# Side-chain substitutions in a minibinder against a histone deacetylase domain

The site on this arthropod histone deacetylase domain-containing protein posed a mixed chemical problem: a binder had to accommodate strand backbones, nonpolar side chains and charged loops together. All structures and changes in binding came from computation, not experiment.

Target sequence: MSSGTDDDKEEDSPQREVNPSVPISRDRLPIVYRPEYGVKFLGLQKLHPFDAAKGGNIYRLLKTNGLIRNDEDVYSPDEITLEDLLKVHTKRYIDSLKWSLNVAKIAEIPPLLFVPNCFVQRSYLRPMRFQTSGSILAARAALQSGLGWAINLGGGFHHCSADRGGGFCPYADITLTVKMLQASGNGIDRILIVDLDAHQGNGYARDLMNDTGVFIMDMYNYRIYPRDHTAK

Starting minibinder, 87 residues: GFLKKVKEKVKKAIKLFLSGDSSNYLRYKFSSSSSFSVSFSFDDDGDLKLSLSSSDDDDKFDNDIIIRVYKKKKKSKEVIIFLFNFF

The predicted pose of the binder on its target:
């Protein structure tokens, strides 16, 4: 007599949470940071006006002033996985980052063309993957902690879209965060992006311009980078 | 002047979004030949406070991201994502 339970059907699981090992607690500060956010490429990162040290400097200031007593008071994200990046990014774009020429264009640092990609990955792209994960973790903390808000001391890569990087922005953390919020099962119907950076937020706009649940207020100087006419 | 108009537009857009009447602010652009800096805070009541100032240094590409969740009904939520320079 054979026992015939036929419940081993592989159903599609709900979207897997980014950072599944990071517990959310009301007792933690609504701040997301880890030291691996720091882009430190022998000074080459200083060739771009992006302030790669800002998040770390803010974190240290908060510790010095006693607002953060221990590193465990804040959320520390895991590195975002390839699987999660591909929920927004095209495989072609992600594969393109294996070539230092393409990364040099994105970071706007021409000498990176001559750097073996393993060093570019370790010193630039991996930090940026942590920061990307951090934006998603901030959204999760804002939803789950009971405080209703959180800040990532990194990310904000508003020049990167699903298939393009630029302006020192290699990953579309904003689009990834929006899509993860929409897929979270938390009844999130409408998302407003308020972009008060002086540079046009062209990356997420390209990704989200046709999303009827996403609303964009972008205030920028039209005379400076990126002057992206498609993202109007 | 200009900074006061920016404050009013941002507050109006957020208010309209939270009220459910937000059809007119999608792709909302402010053209400017001037640089500016923005800071955010939330007071003890959860109200947004904005500070805006003119800046001569508009070439910085650094942002922080704030996620704010608003409960509109017990079954639905609205999210505002702020991109700004933290000071």
């Amino acid at each position: 007599m054979s026992s015939g339970t036929d419940d081993d059907k592989e159903e599609d699981s709900p979207q897997r949470e980014v950072n599944p090992s990071v517990p959310i607690s009301r007792d933690r500060l609504p701040i997301v940071y880890r030291p691996e956010y720091g882009v430190k490429f022998l000074g080459l990162q200083k060739l771009h006006p992006f302030d790669a040290a800002k998040g770390g400097n803010i974190y240290r200031l908060l510790k010095t002033n006693g607002l953060i007593r221990n590193d465990e008071d804040v959320y520390s994200p895991d590195e975002i996985t390839l699987e999660d990046l591909l929920k927004v990014h095209t495989k072609r774009y992600i594969d393109s980052l294996k070539w230092s020429l393409n990364v040099a264009k994105i970071a706007e640092i021409p000498p990176l063309l001559f750097v073996p990609n393993c060093f570019v990955q370790r010193s630039y792209l991996r930090p940026m993957r942590f920061q990307t994960s951090g934006s998603i973790l901030a959204a999760r903390a804002a939803l789950q902690s009971g405080l209703g808000w959180a800040i990532n001391l990194g990310g904000g890569f508003h020049h990167c879209s699903a298939d393009r990087g630029g302006g020192f922005c290699p990953y579309a953390d904003i689009t990834l965060t929006v899509k993860m919020l929409q897929a979270s099962g938390n009844g999130i119907d409408r998302i407003l992006i308020v972009d008060l950076d002086a540079h046009q937020g062209n990356g997420y706009a390209r990704d989200l311009m046709n999303d009827t649940g996403v609303f964009i207020m972008d205030m920028y100087n039209y005379r400076i980078y990126p002057r992206d006419h498609t993202a109007k | 002047g200009f900074l006061k108009k920016v404050k009013e537009k941002v507050k109006k857009a957020i208010k309209l979004f939270l009220s459910g009447d937000s059809s007119n602010y999608l792709r909302y652009k402010f053209s400017s030949s001037s640089s500016f800096s923005v800071s955010f805070s939330f007071d003890d009541d959860g109200d947004l406070k904005l500070s805006l100032s003119s800046s001569d240094d508009d070439d910085k590409f650094d942002n922080d991201i704030i996620i704010r969740v608003y409960k509109k009904k017990k079954k639905s939520k609205e999210v505002i994502i702020f991109l700004f320079n933290f000071f």

Each round modified the template, the best design up to that point, and was compared with it. Substituted residues belong to the binder, and their contact partners to the target.

## Round 1: Arg27Ser + Leu83Phe

Arg27 hydrogen-bonded to the backbone of target Ala231, while strand residue Leu83 lay against Ile174, Asp195 and Tyr204. The pair ranked lower and was dropped. No reliable complex emerged; phenylalanine may have crowded the site, but neither substitution was tested alone.

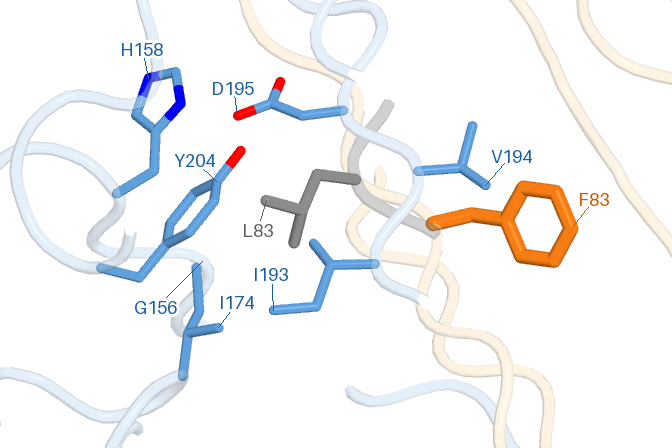
Leu83Phe near target Ile174 and Tyr204, with the old side chain gray, the new one orange and target residues blue. Here and below, any dashes link polar atoms that lie close in one sampled model; the text follows the consensus of the predictions, so the two can differ.

## Round 2: Ile80Ala

Strand residue Ile80 rested on target Leu192. The substitution was predicted to be harmless but was not kept. Alanine only grazed Leu192, suggesting that this packing contributed little.

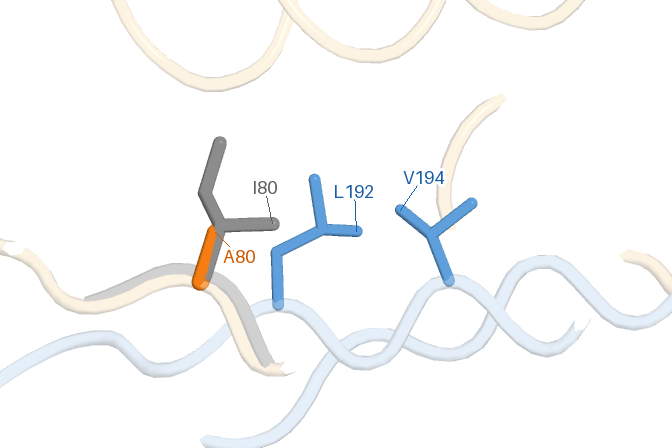
Ile80Ala beside target Leu192 and Val194.

## Round 3: Val38Ala + Val79Asp

On separate strands, Val38 touched target Leu196, and Val79 touched Leu181 and Ile188. The predicted effect was strongly negative. The variant could not be placed reliably. Burying a carboxylate was a plausible cause, although lost packing at position 38 may have contributed.

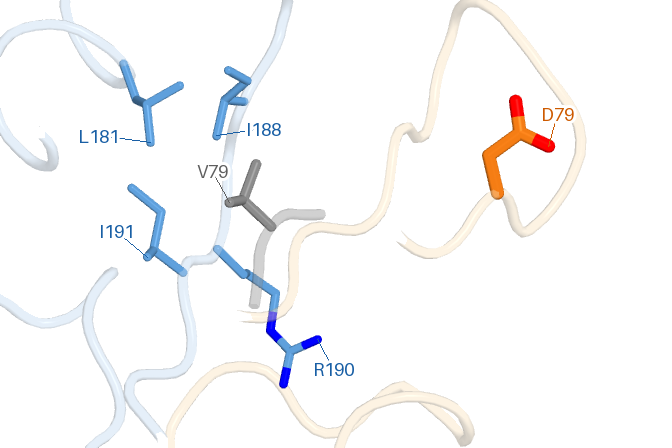
Val79Asp, overlaid on the template's pose, near target Leu181 and Ile188.

## Round 4: Glu78Trp + Ile81Phe

In the binder's fifth strand, Glu78 formed a salt bridge with target Arg190, and Ile81 contacted Ile191 and Ile193. This variant ranked far lower. Its placement was uncertain, perhaps reflecting excess aromatic bulk, the lost charge pair, or both.

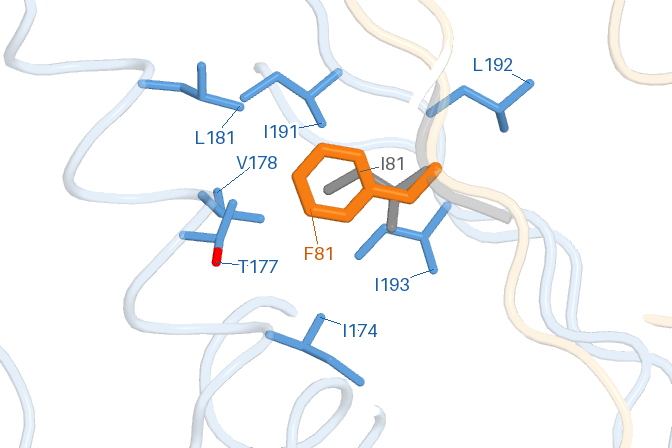
Ile81Phe among target Val178, Ile191 and Ile193.

## Round 5: Phe30Tyr + Phe36Ile

Strand residue Phe30 touched target Met219 and paired with the Tyr220 backbone; Phe36, on the next strand, touched Leu196. The modelled interaction got stronger, and both substitutions were kept. Tyr30 added packing against Tyr220 and Asn221 and backbone pairing with Tyr222, while Ile36 still reached Leu196. Extended strand pairing may explain their joint gain.

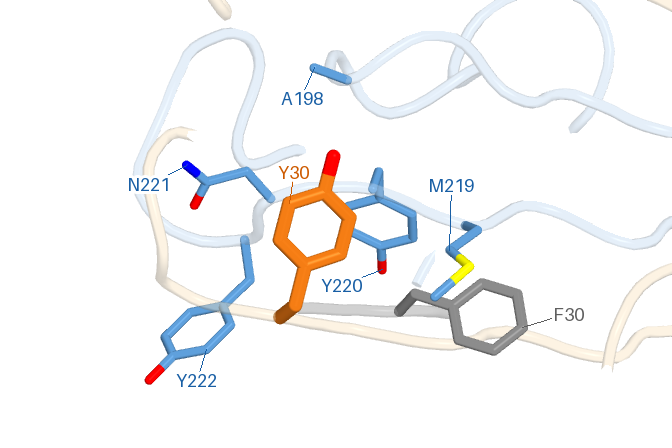
Phe30Tyr near target Met219 to Tyr222, with the earlier binder overlaid on the new pose.

## Round 6: Ser76Asn

Strand residue Ser76 lightly brushed target Gly187. The predicted effect was neutral, so serine stayed. Asparagine hydrogen-bonded to Asp189, possibly gaining no more than it cost to displace water.

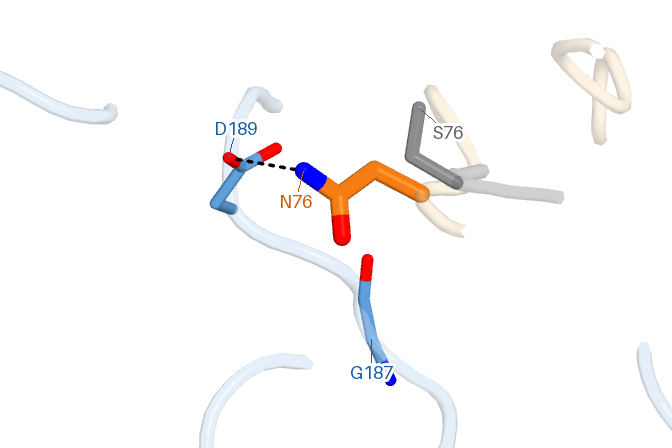
Ser76Asn beside target Gly187 and Asp189.

## Round 7: Asn24Arg + Leu48Ile

Loop residue Asn24 lay on target Phe215 and paired with the Ile216 backbone, while strand residue Leu48 touched Trp149. The pair was predicted to be helpful and entered the template. Arg24 added hydrogen bonds to the backbones of Leu208, Met209, Asp211 and Val214, and Ile48 additionally reached Pro30 and Ile31. Arginine's spread of donors probably suited the clustered carbonyls, though either substitution could have contributed.

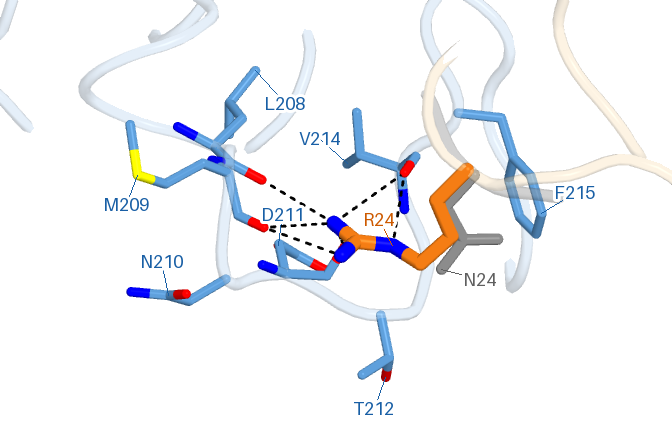
Asn24Arg near target Leu208, Met209, Asp211 and Val214.

## Round 8: Arg24Glu

Arg24 donated hydrogen bonds to that cluster of target carbonyls. With glutamate, the modelled interaction got much weaker. Only a faint contact with Phe215 survived. A carboxylate cannot donate these bonds and would likely be repelled by the oxygens, supporting a specific role for arginine.

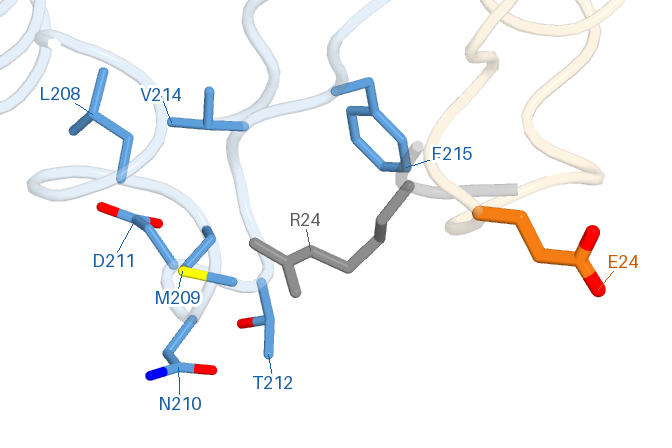
Arg24Glu near target Leu208, Asp211 and Phe215.

## Round 9: Asp64Ile

Strand residue Asp64 formed a salt bridge with target Lys54, touched Leu153 and hydrogen-bonded to the Gly154 backbone. The variant ranked higher and became the template. Of those contacts, isoleucine retained only Leu153, suggesting that the polar bonds had not repaid the cost of stripping water from aspartate.

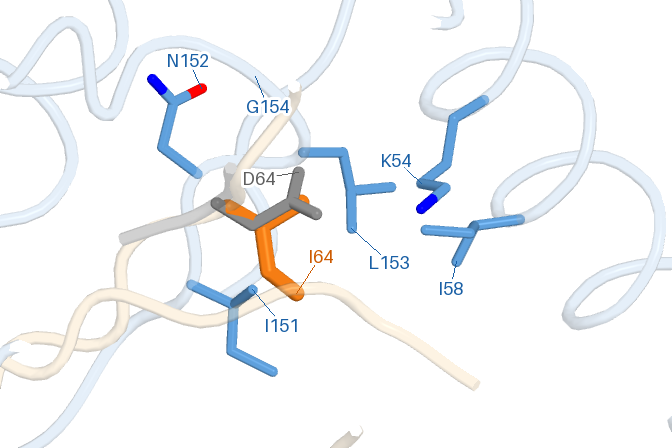
Asp64Ile beside target Lys54, Leu153 and Gly154.

## Round 10: Phe17Leu + Arg68Ile

Helix residue Phe17 nestled against target Arg190, Ile191, Leu192 and Phe215; strand residue Arg68 skimmed Gly148 and Trp149. Together the substitutions were predicted to be very harmful. Leu17 kept the same partners, but the binder shifted, pairing Ile68 with the Leu192 backbone and breaking the bond from Arg24 to Leu208. This rearrangement may have been costly.

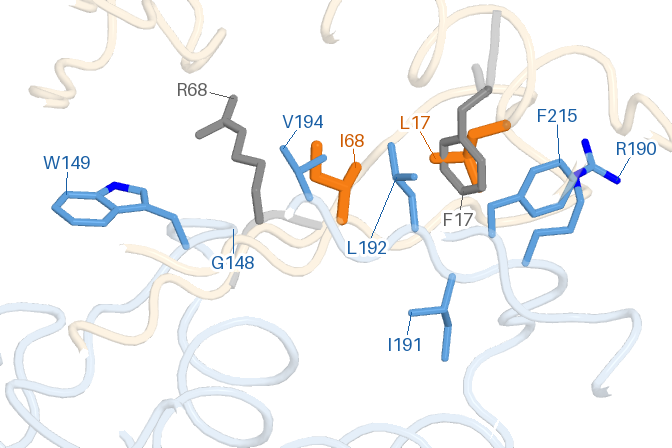
Phe17Leu + Arg68Ile with target Trp149, Arg190, Leu192 and Phe215.

## Round 11: Phe42Val + Ile48Val

On successive strands, Phe42 contacted target Leu67 and Trp149, and Ile48 contacted Trp149 and Ile151. The predicted effect was negative. Val42 lost Trp149 and Val48 lost Ile151, so the smaller side chains probably underfilled this hydrophobic patch.

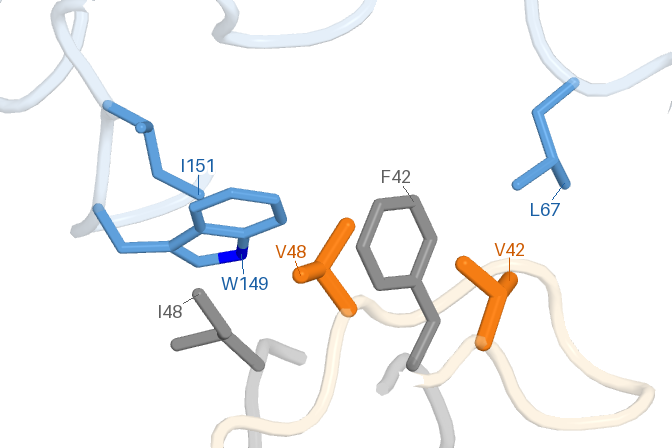
Phe42Val + Ile48Val near target Leu67, Trp149 and Ile151, with the template overlaid on the new pose.

## Round 12: Glu78Asn

Glu78 lay along target Arg190 in a salt bridge. The substitution weakened the modelled interaction. Asparagine left Arg190 and merely grazed Gly148, suggesting that this charge pair was useful.

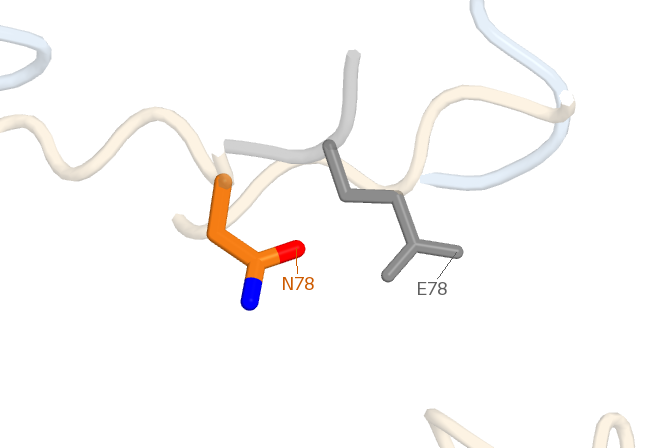
Glu78Asn, with the template overlaid on the new pose.

## Round 13: Phe17Leu + Tyr25Arg

Phe17 covered target Arg190 to Leu192 and Phe215, while strand residue Tyr25 touched Ile216. The combination ranked far lower. Arg25 gained a hydrogen bond to the Lys232 backbone, but Leu17 lost Ile191, and binder Arg24 lost its bonds to Leu208 and Val214. Reduced packing or disturbance of Arg24 could have been responsible.

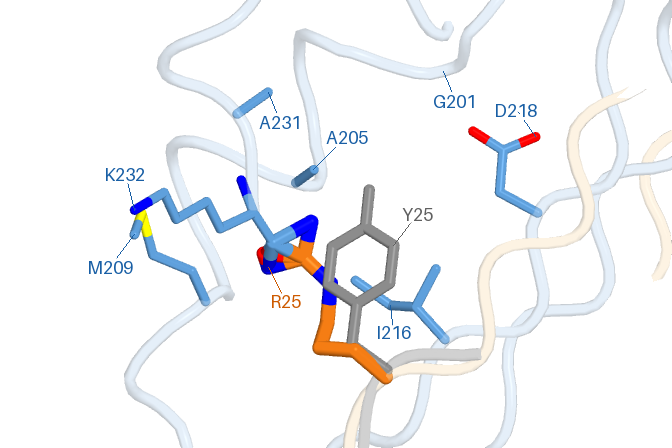
Tyr25Arg near target Ile216 and Lys232.

## Round 14: Ile66Leu + Arg68Ile

In the fourth strand, Ile66 rested on target Ile151, and Arg68 brushed Gly148 and Trp149. The pair was predicted to be harmful. The binder moved, with Leu66 and Ile68 pairing with the Val194 and Leu192 backbones. Round 10 shared Arg68Ile and a similar shift, hinting that a more hydrophobic strand invited an alternative pairing.

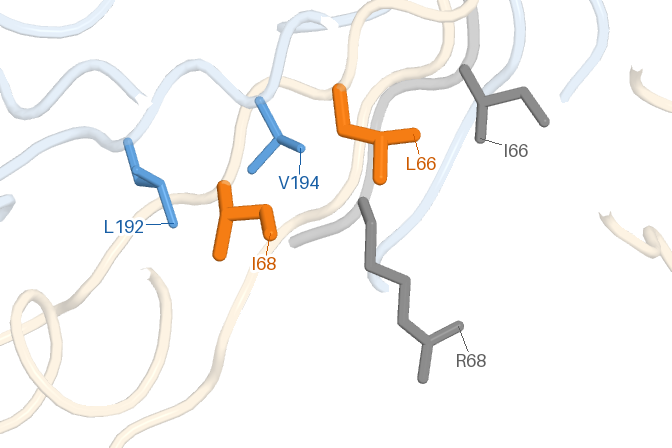
Ile66Leu + Arg68Ile near target Leu192 and Val194, with the template overlaid on the new pose.

## Round 15: Phe17Glu + Tyr28Leu

Phe17 lay against target Leu192 and Phe215, among others, and strand residue Tyr28 against Met217 and Met219. A large negative effect was predicted. No dependable complex was obtained; charge on a mostly nonpolar patch and lost aromatic packing were both possible causes.

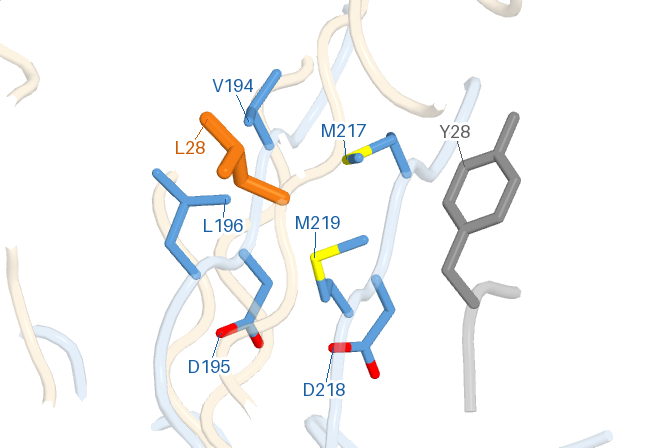
Tyr28Leu, overlaid on the template's pose, near target Met217 and Met219.

## Round 16: Phe42Gln + Val69Ala

Phe42 touched target Leu67 and Trp149, while strand residue Val69 touched Ala142 and Leu143 and paired with Gly148. The modelled interaction got weaker. Gln42 lost Trp149, and the binder shifted, bringing Ala69 to Ile188. Reduced hydrophobic contact may have loosened the original arrangement.

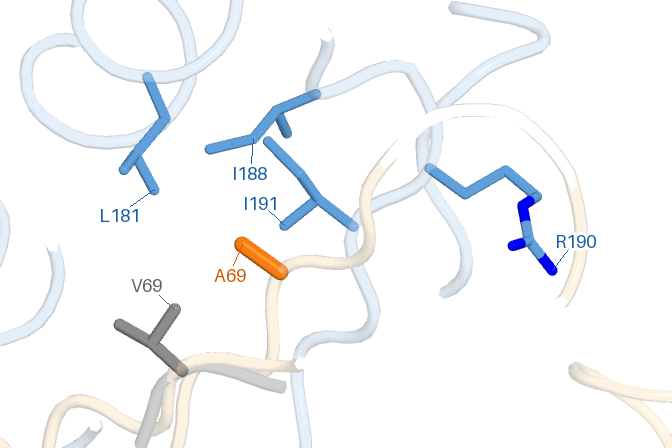
Val69Ala near target Leu181 and Ile188, with the template overlaid on the new pose.

## Round 17: Ile64His

Ile64 sat against target Leu153. Histidine ranked lower. It kept that contact and restored the hydrogen bond to Gly154 that aspartate had made. Both polar residues thus trailed isoleucine, suggesting a preference for an aliphatic side chain.

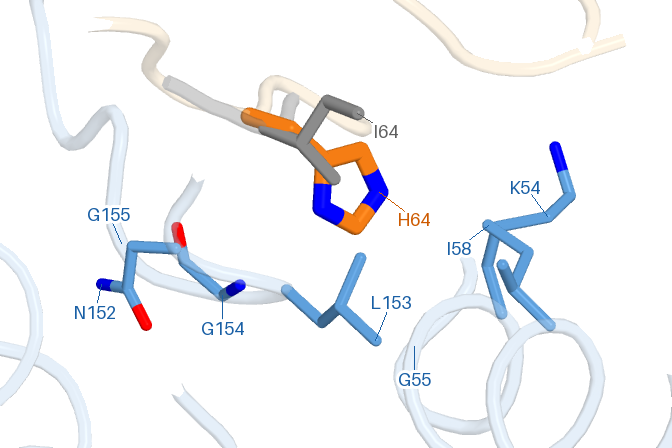
Ile64His beside target Lys54, Leu153 and Gly154.

## Phe30Tyr + Phe36Ile + Asn24Arg + Leu48Ile + Asp64Ile

The best design, reached in round 9, carried these substitutions. It ranked far higher than the start, and its interface was predicted with confidence.

Final sequence: GFLKKVKEKVKKAIKLFLSGDSSRYLRYKYSSSSSISVSFSFDDDGDIKLSLSSSDDDDKFDNIIIIRVYKKKKKSKEVIIFLFNFF

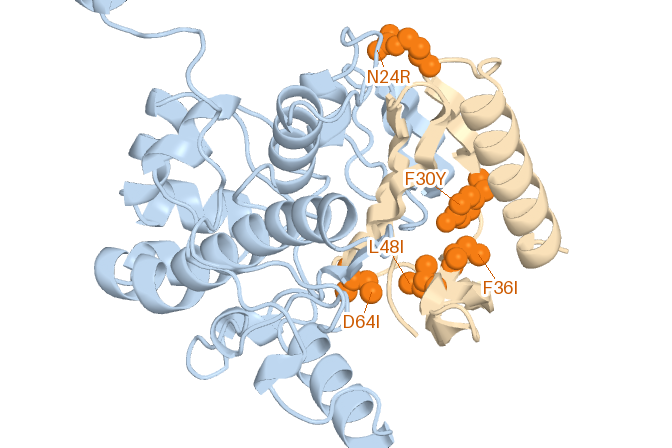
The final complex, with the target pale blue, the binder pale orange and substituted side chains as orange spheres.

## What the predictions favored

The predictions favored binder strands pairing with the target backbone along Gly148 to Asn152, Arg190 to Leu196 and Ile216 to Tyr222. Single substitutions gave the clearest side-chain preferences: arginine at binder position 24 facing backbone carbonyls, isoleucine at 64 against target Leu153, and glutamate at 78 opposite target Arg190.

Paired substitutions pointed, less certainly, to aromatics at binder positions 17, 28 and 42, Tyr30 together with Ile36, and well-fitted aliphatic residues at 48, 69, 79, 81 and 83. Binder Phe61 also made extensive contact but was never varied, whereas positions 76 and 80 tolerated the changes tried.

The predictions disfavored reversing the charge at 24 and, more tentatively, placing carboxylates on nonpolar patches, enlarging 81 or 83, shrinking the side chains around target Trp149, or putting isoleucine at 68. An added hydrogen bond did not by itself ensure a stronger modelled interaction.